The target is isopropylmalate synthase from an unclassified Solibacillus.

Target sequence, possibly one domain of the protein: MKGLHVMNKLEWFENFQSMDDRALQKFAKKEDLKFSIEEIQQLRLIFQNASLTWLFSGIPAAELKKAESLIGEKRLKKLRKIIGV

Starting minibinder sequence: ESLTERFIDFVRELLRELDAEDAADLSDEKKAIQIRFLPKLINHISQTIAALEAAGGSGEIRRNIATLKILRERAIEHYIELVNN

The predicted pose of the binder on its target:
Amino acid sequence: MKGLHVMNKLEWFENFQSMDDRALQKFAKKEDLKFSIEEIQQLRLIFQNASLTWLFSGIPAAELKKAESLIGEKRLKKLRKIIGV
Amino acid sequence: ESLTERFIDFVRELLRELDAEDAADLSDEKKAIQIRFLPKLINHISQTIAALEAAGGSGEIRRNIATLKILRERAIEHYIELVNN
Repeated sequence: MKGLHVMNKLEWFENFQSMDDRALQKFAKKEDLKFSIEEIQQLRLIFQNASLTWLFSGIPAAELKKAESLIGEKRLKKLRKIIGV
Repeated sequence: ESLTERFIDFVRELLRELDAEDAADLSDEKKAIQIRFLPKLINHISQTIAALEAAGGSGEIRRNIATLKILRERAIEHYIELVNN
């Protein structure tokens, strides 16, 4: 049930902010989402201003466009589905 | 639905998931995530209440303030339980 997955959003939000690059790469791979270390570093720059409000209001369009350019539409769609934003 | 109403819905859903979890079965990793996140959430609820109080006294605003105060107390109770157990 998707309604029980607010904790998944929190897990990704907190792990993205607390894990080192290799740990985050490994965490994403568990969801069958493969990122290079360089891509993770660039995603951190794109999302450096992430805030709690993104979890209920969504990722701003400018950041989404930058992320799509970096990791492609397919991986971005999967990432958004996993974290629910 | 207003941003405030979306935030209220987000908090309600989170607390419903927390209420449903058996604390004895919670992994150390998930517990640490919740301990880091709950203070941030409680602070954001407090900031939202303050903004609504400054906006003034429509019936809708007063109802949202009352709801947020109840949700804040529930979040604080969960946090205290986590850090004490």

Nothing here is measured: the structures and the outcomes alike are computed predictions.

Problem 1. Ile33, on the binder's second helix, rests against Glu11 and Glu14 of the target. What happens when I33V shortens it by one carbon?

Solution. Predicted binding is essentially unchanged, so the starting design remains the reference, the best design so far, on which each step builds and against which it is judged. Val33 reaches both glutamates, and binder Lys40 adds packing against target Glu14. The extra carbon appears dispensable.

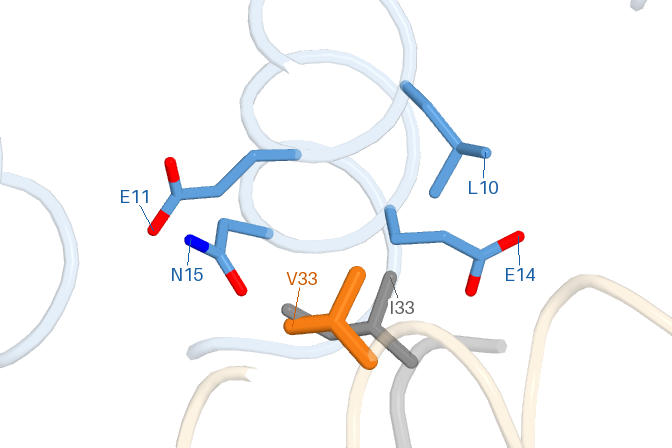
I33V near target Leu10, Glu11, Glu14 and Asn15, with the old side chain in gray, the new one in orange and target residues in blue. The close-ups each come from a single predicted structure, whose polar contacts are dashed; the text counts only contacts that most of the models share.

Problem 2. Binder Arg6 grazes target Phe56 and Ser57, while binder Lys40 forms a salt bridge with target Glu14 and a hydrogen bond to Gln17. How does R6V/K40R fare?

Solution. Predicted binding is reduced, and the pair is set aside. The binder cannot be placed reliably, so its new contacts are unknown. Arginine keeps lysine's charge, but its broader tip may fit poorly, and valine is less favorable in a helix than arginine. Either mutation could be responsible.

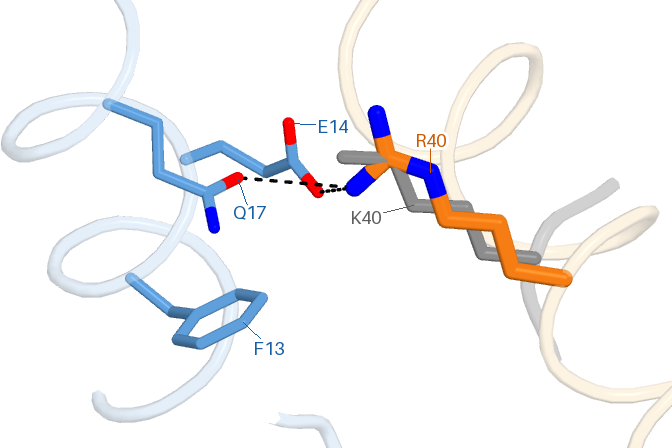
K40R beside target Phe13, Glu14 and Gln17.

Problem 3. Phe10, on the binder's first helix, nestles among target Val6, Leu55 and Phe56, and Leu41, on its second, just brushes target Leu52. What does F10L/L41T do?

Solution. It greatly reduces predicted binding, and the reference stays. No dependable complex emerges. Both side chains shrink and one becomes polar, so poorer coverage of the target's hydrophobic surface is a plausible cause, though the two effects cannot be separated.

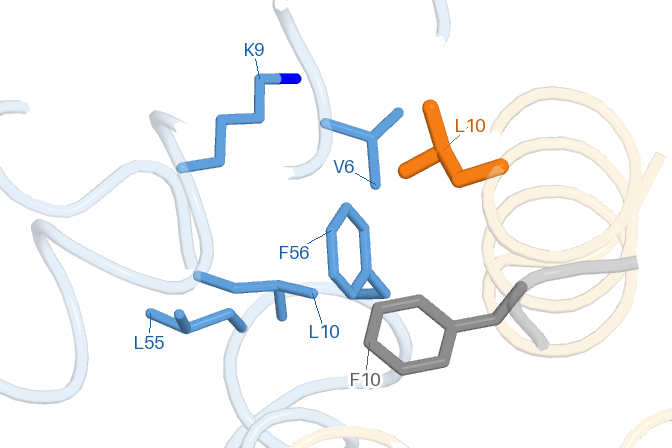
F10L among target Val6, Lys9, Leu10, Leu55 and Phe56.

Problem 4. Near the start of the binder's first helix, Leu3 lies against target Phe56. On its second, Arg36 makes a salt bridge with target Glu14. What follows from L3M/R36H?

Solution. Predicted binding is sharply reduced, and neither mutation is kept. The arrangement of the chains is uncertain. Histidine is shorter than arginine and mostly neutral, so it would probably lose the salt bridge, and flexible methionine may also settle less well than leucine.

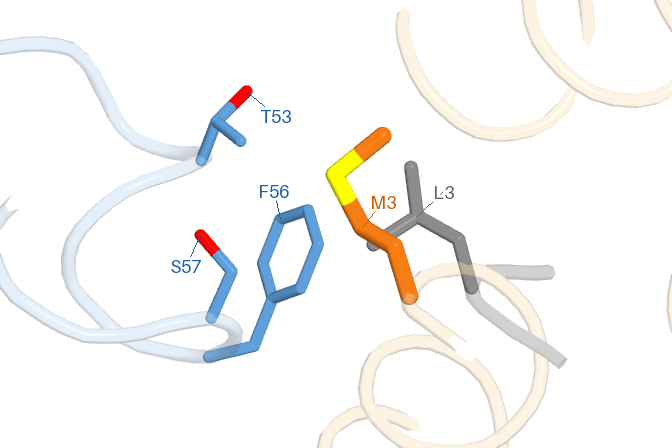
L3M next to target Thr53, Phe56 and Ser57.

Problem 5. Glu17, on the binder's first helix, touches target Leu4, Val6 and Met7 and hydrogen bonds to the backbone of His5, Val6 and Met7. What is the effect of E17L?

Solution. This mutation alone greatly reduces predicted binding and is dropped. There is no trustworthy structure to inspect, but the old contacts suggest a reason. A target helix begins here, and the first turn of a helix exposes backbone NH groups that a negative carboxylate can cap. Leucine suits the greasy neighbors, but its side chain cannot accept hydrogen bonds.

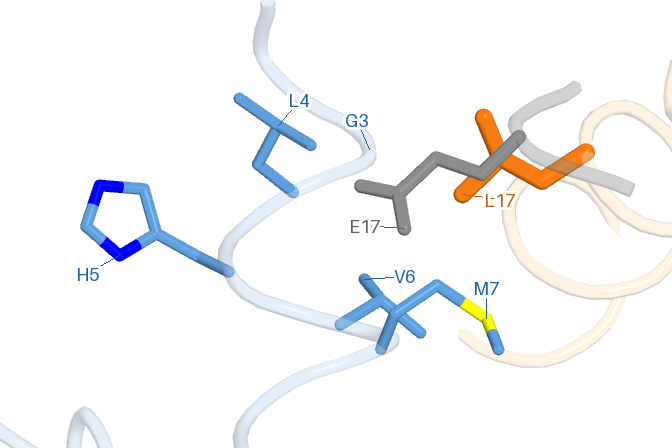
E17L alongside target Gly3, Leu4, His5, Val6 and Met7.

Problem 6. Binder Phe10 sits against target Val6, Leu55 and Phe56, and binder Glu17 holds the target backbone from His5 to Met7. How does F10I/E17H compare with the reference?

Solution. Predicted binding is much reduced, so the reference holds. The new contacts are unresolved. Isoleucine lacks the broad face of a ring, and histidine, although able to hydrogen bond, has no negative charge to offer the start of a helix. Both losses may matter.

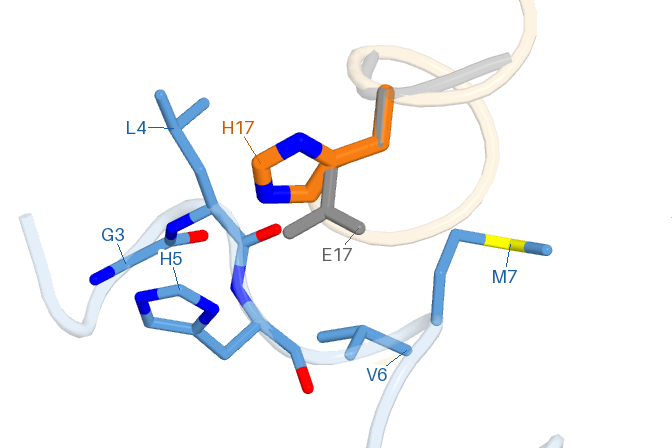
E17H near target Gly3 through Met7, with the variant overlaid on the earlier design's pose.

Problem 7. Glu29, on the binder's second helix, lies close to the like charge of target Glu11. Lys69, on its third, makes no lasting contact with the target. What comes of E29F/K69R?

Solution. The pair is rejected, with predicted binding strongly reduced and no clear placement of the binder. Removing a repulsion might be expected to help, so the contacts do not explain this result. A bulky ring may be awkward at position 29, but neither mutation is tested alone.

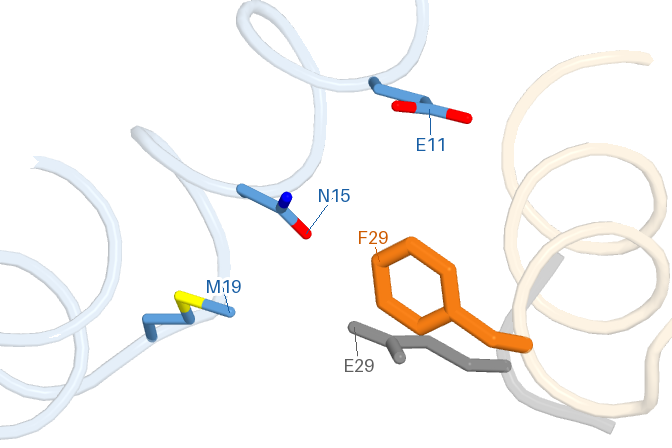
E29F close to target Glu11, Asn15 and Met19.

Problem 8. Binder Lys40 pairs its charge with target Glu14 and hydrogen bonds to Gln17. What does K40H do by itself?

Solution. Predicted binding is greatly reduced, and lysine stays. Although the modelled complex is too uncertain to read, a short, largely uncharged histidine is unlikely to reproduce the salt bridge. Together with step 2, this suggests that the position is sensitive to reach and perhaps shape, as well as charge.

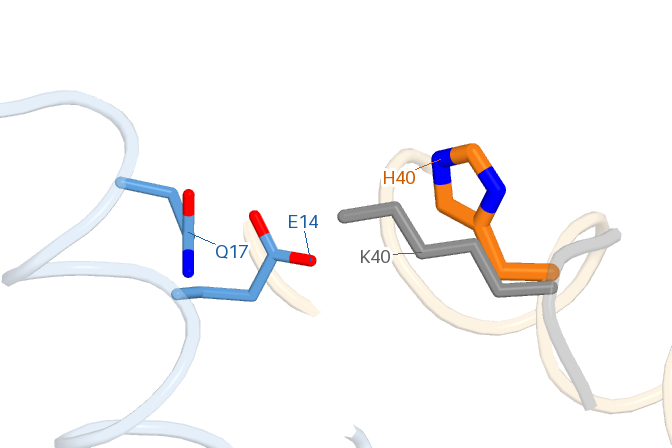
K40H with target Glu14 and Gln17.

Problem 9. F10N/E17N puts asparagine in place of both the binder ring that meets target Val6, Leu55 and Phe56 and the glutamate that bonds to the target backbone at His5 to Met7. What is the result?

Solution. A large reduction in predicted binding leaves the reference in place. No reliable binding mode is found. Asparagine is probably too small and polar for the hydrophobic patch, and as a helix cap it has neither glutamate's length nor its charge.

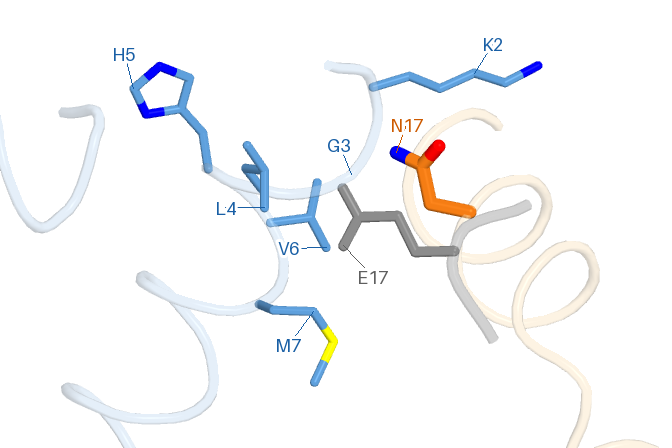
E17N beside target Lys2 through Met7.

Problem 10. Asp22, in the loop between the binder's first two helices, has no persistent target contact, and binder Leu41 only skims target Leu52. How does D22P/L41F perform?

Solution. Predicted binding is improved, and this variant becomes the reference. Phe41 now packs against target Leu52, which binder Phe37 gives up, and binder Phe10 gains contact with target Leu10. Pro22 stays off the interface. The larger ring may fill space that leucine leaves empty, while proline may stiffen the loop, and the gain could come from either or both.

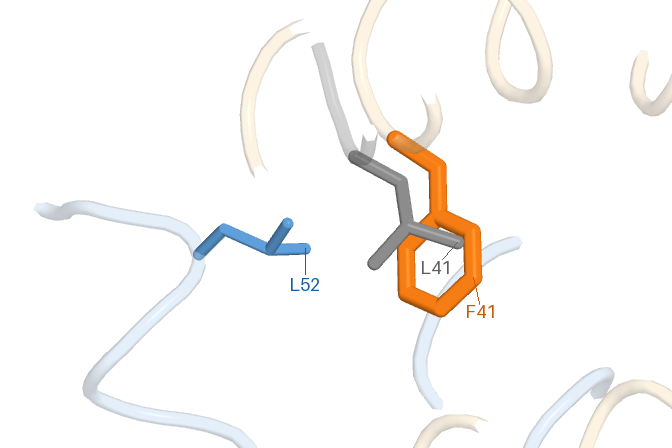
L41F next to target Leu52.

Problem 11. Phe7, on the binder's first helix, leans on target Phe56, and Glu21, in the binder's loop, lightly touches target Leu4 and Met7. What happens with F7I/E21D?

Solution. Predicted binding is heavily reduced, and the pair is discarded. Ile7 still meets target Phe56, while Asp21 grazes only Leu4. Binder His44 gains contact with target Phe56, and binder Glu17 loses its packing against target His5. These modest shifts hardly account for so large an effect, though the loss of ring-to-ring packing may contribute.

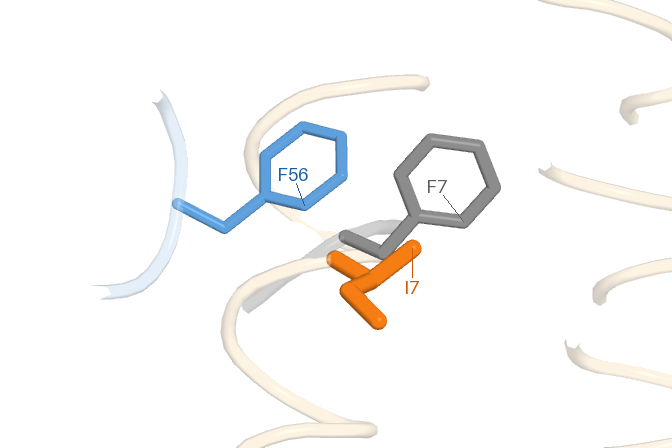
F7I beside target Phe56.

Problem 12. In the current reference, binder Phe10 contacts target Val6, Leu10, Leu55 and Phe56, and binder Ile33 contacts target Glu11. What does F10H/I33V bring?

Solution. It brings a steep reduction in predicted binding, with no settled complex, and is not carried forward. Since I33V makes little difference in step 1, F10H is the likelier cause, although the background has changed. Histidine keeps a ring, but its polar nitrogens are probably costly to bury among hydrophobic residues.

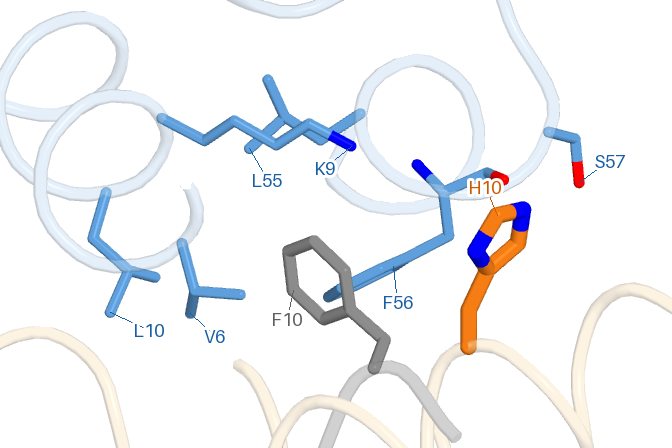
F10H amid target Val6, Lys9, Leu10, Leu55, Phe56 and Ser57.

Problem 13. Binder Phe10 occupies that same hydrophobic patch, and binder Lys40 retains its salt bridge to target Glu14. How does F10Y/K40N turn out?

Solution. With predicted binding greatly reduced, the reference stands. The binder's position is again uncertain. Tyrosine adds a hydroxyl that may find neither room nor a partner, and neutral asparagine cannot form a salt bridge. Replacing Lys40 alone is already costly in step 8, so this says little about tyrosine itself.

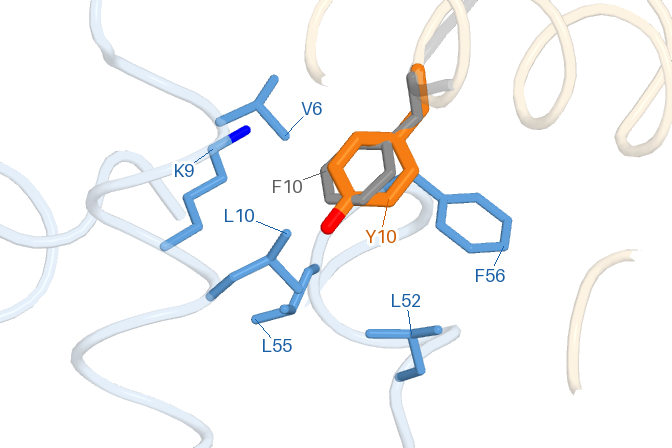
F10Y near target Val6, Lys9, Leu10, Leu52, Leu55 and Phe56, with the variant superimposed on the earlier design's pose.

Problem 14. Binder Ile33 touches target Glu11, while Ala75, on the binder's third helix, has no regular partner on the target. What is the effect of I33V/A75V?

Solution. The pair improves predicted binding, and both mutations enter the reference. Val33 contacts target Glu14 as well as Glu11, and Val75 remains off the interface. The neutral result of I33V in step 1 hints that Val75 helps, perhaps through packing within the binder, but Val33 could also behave differently in this background.

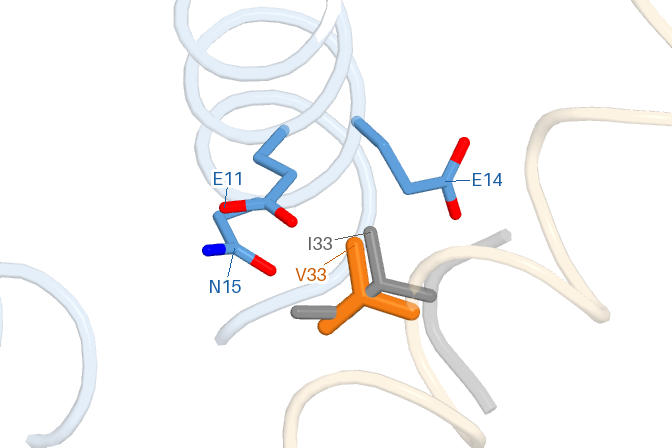
I33V with target Glu11, Glu14 and Asn15.

Problem 15. Val11 follows Phe10 on the binder's first helix and makes no consistent contact with the target. What happens when V11I adds one carbon?

Solution. Predicted binding is improved, and the variant takes over as the reference. Ile11 does not engage the target either, but binder Glu17 gains packing against target Met7. The benefit is presumably indirect: isoleucine favors a helix more than valine does and may fill the binder's interior better, steadying the helix that carries Phe10 and Glu17.

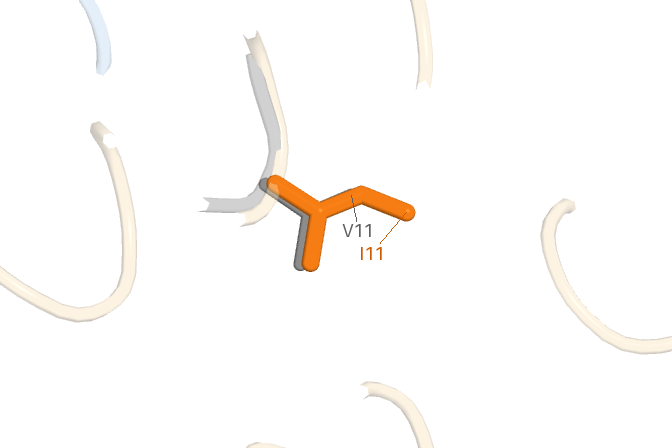
V11I, with no target residue near enough to be drawn.

Problem 16. Binder Phe10 now touches target Val6, Lys9, Leu10, Leu55 and Phe56. Binder Glu17 lies along target Gly3 through Met7 and keeps its backbone hydrogen bonds. How does F10W/E17I fare?

Solution. Predicted binding is severely reduced, and the reference is retained. No credible complex is available. Isoleucine, like leucine in step 5, cannot cap the target helix, which could be enough to explain the loss. Tryptophan may also be too large, but its own effect is unknown.

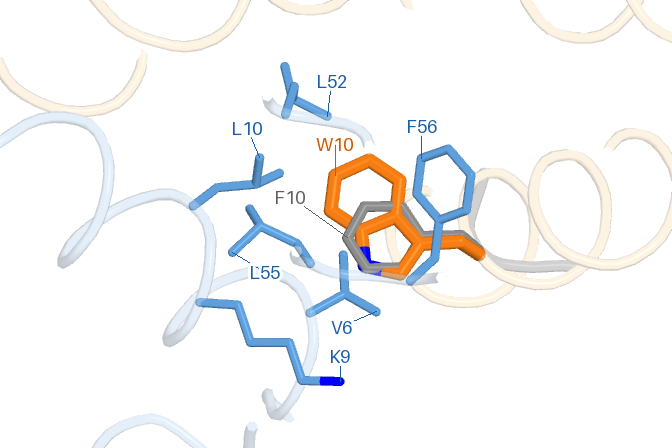
F10W among target Val6, Lys9, Leu10, Leu52, Leu55 and Phe56, with the variant placed on the earlier design's pose.

The best design in the series is the reference from step 15. It carries V11I/D22P/I33V/L41F/A75V, its predicted binding is greatly improved over the start, and its interface is modelled with confidence.

Final sequence: ESLTERFIDFIRELLRELDAEPAADLSDEKKAVQIRFLPKFINHISQTIAALEAAGGSGEIRRNIATLKILRERVIEHYIELVNN

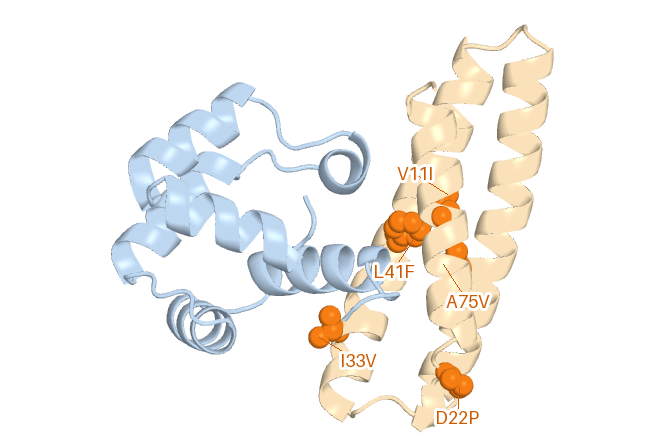
The whole final complex, with the target in pale blue, the binder in pale orange and side chains that differ from the start as orange spheres.

Against this target, the predictions favor broad hydrophobic coverage. Binder Phe10 sits among target Val6, Leu10, Leu55 and Phe56, while binder Leu3 and Phe7 cover target Phe56, and binder Leu14 and Leu18 meet target Met7. From the binder's second helix, Phe37 reaches target Met7 and Leu10, and Phe41 reaches target Leu10 and Leu52. Every variant that replaces Phe7 or Phe10 ranks far lower, though each also carries a second mutation.

The predictions also favor two polar anchors. One is a glutamate at binder position 17, accepting hydrogen bonds from the target backbone at His5 to Met7. The other is long, positive side chains around target Glu14, supplied by binder Lys40 and Arg36. The evidence is clearest for Glu17 and Lys40, each of which is replaced on its own. Valine is enough at binder position 33, and away from the interface the favored design has Ile11, Pro22 and Val75, with only Ile11 shown to help by itself.

To preserve predicted binding, avoid trading the charged anchors for hydrophobic or shorter neutral side chains, and be wary of making the interface phenylalanines smaller, bulkier or more polar.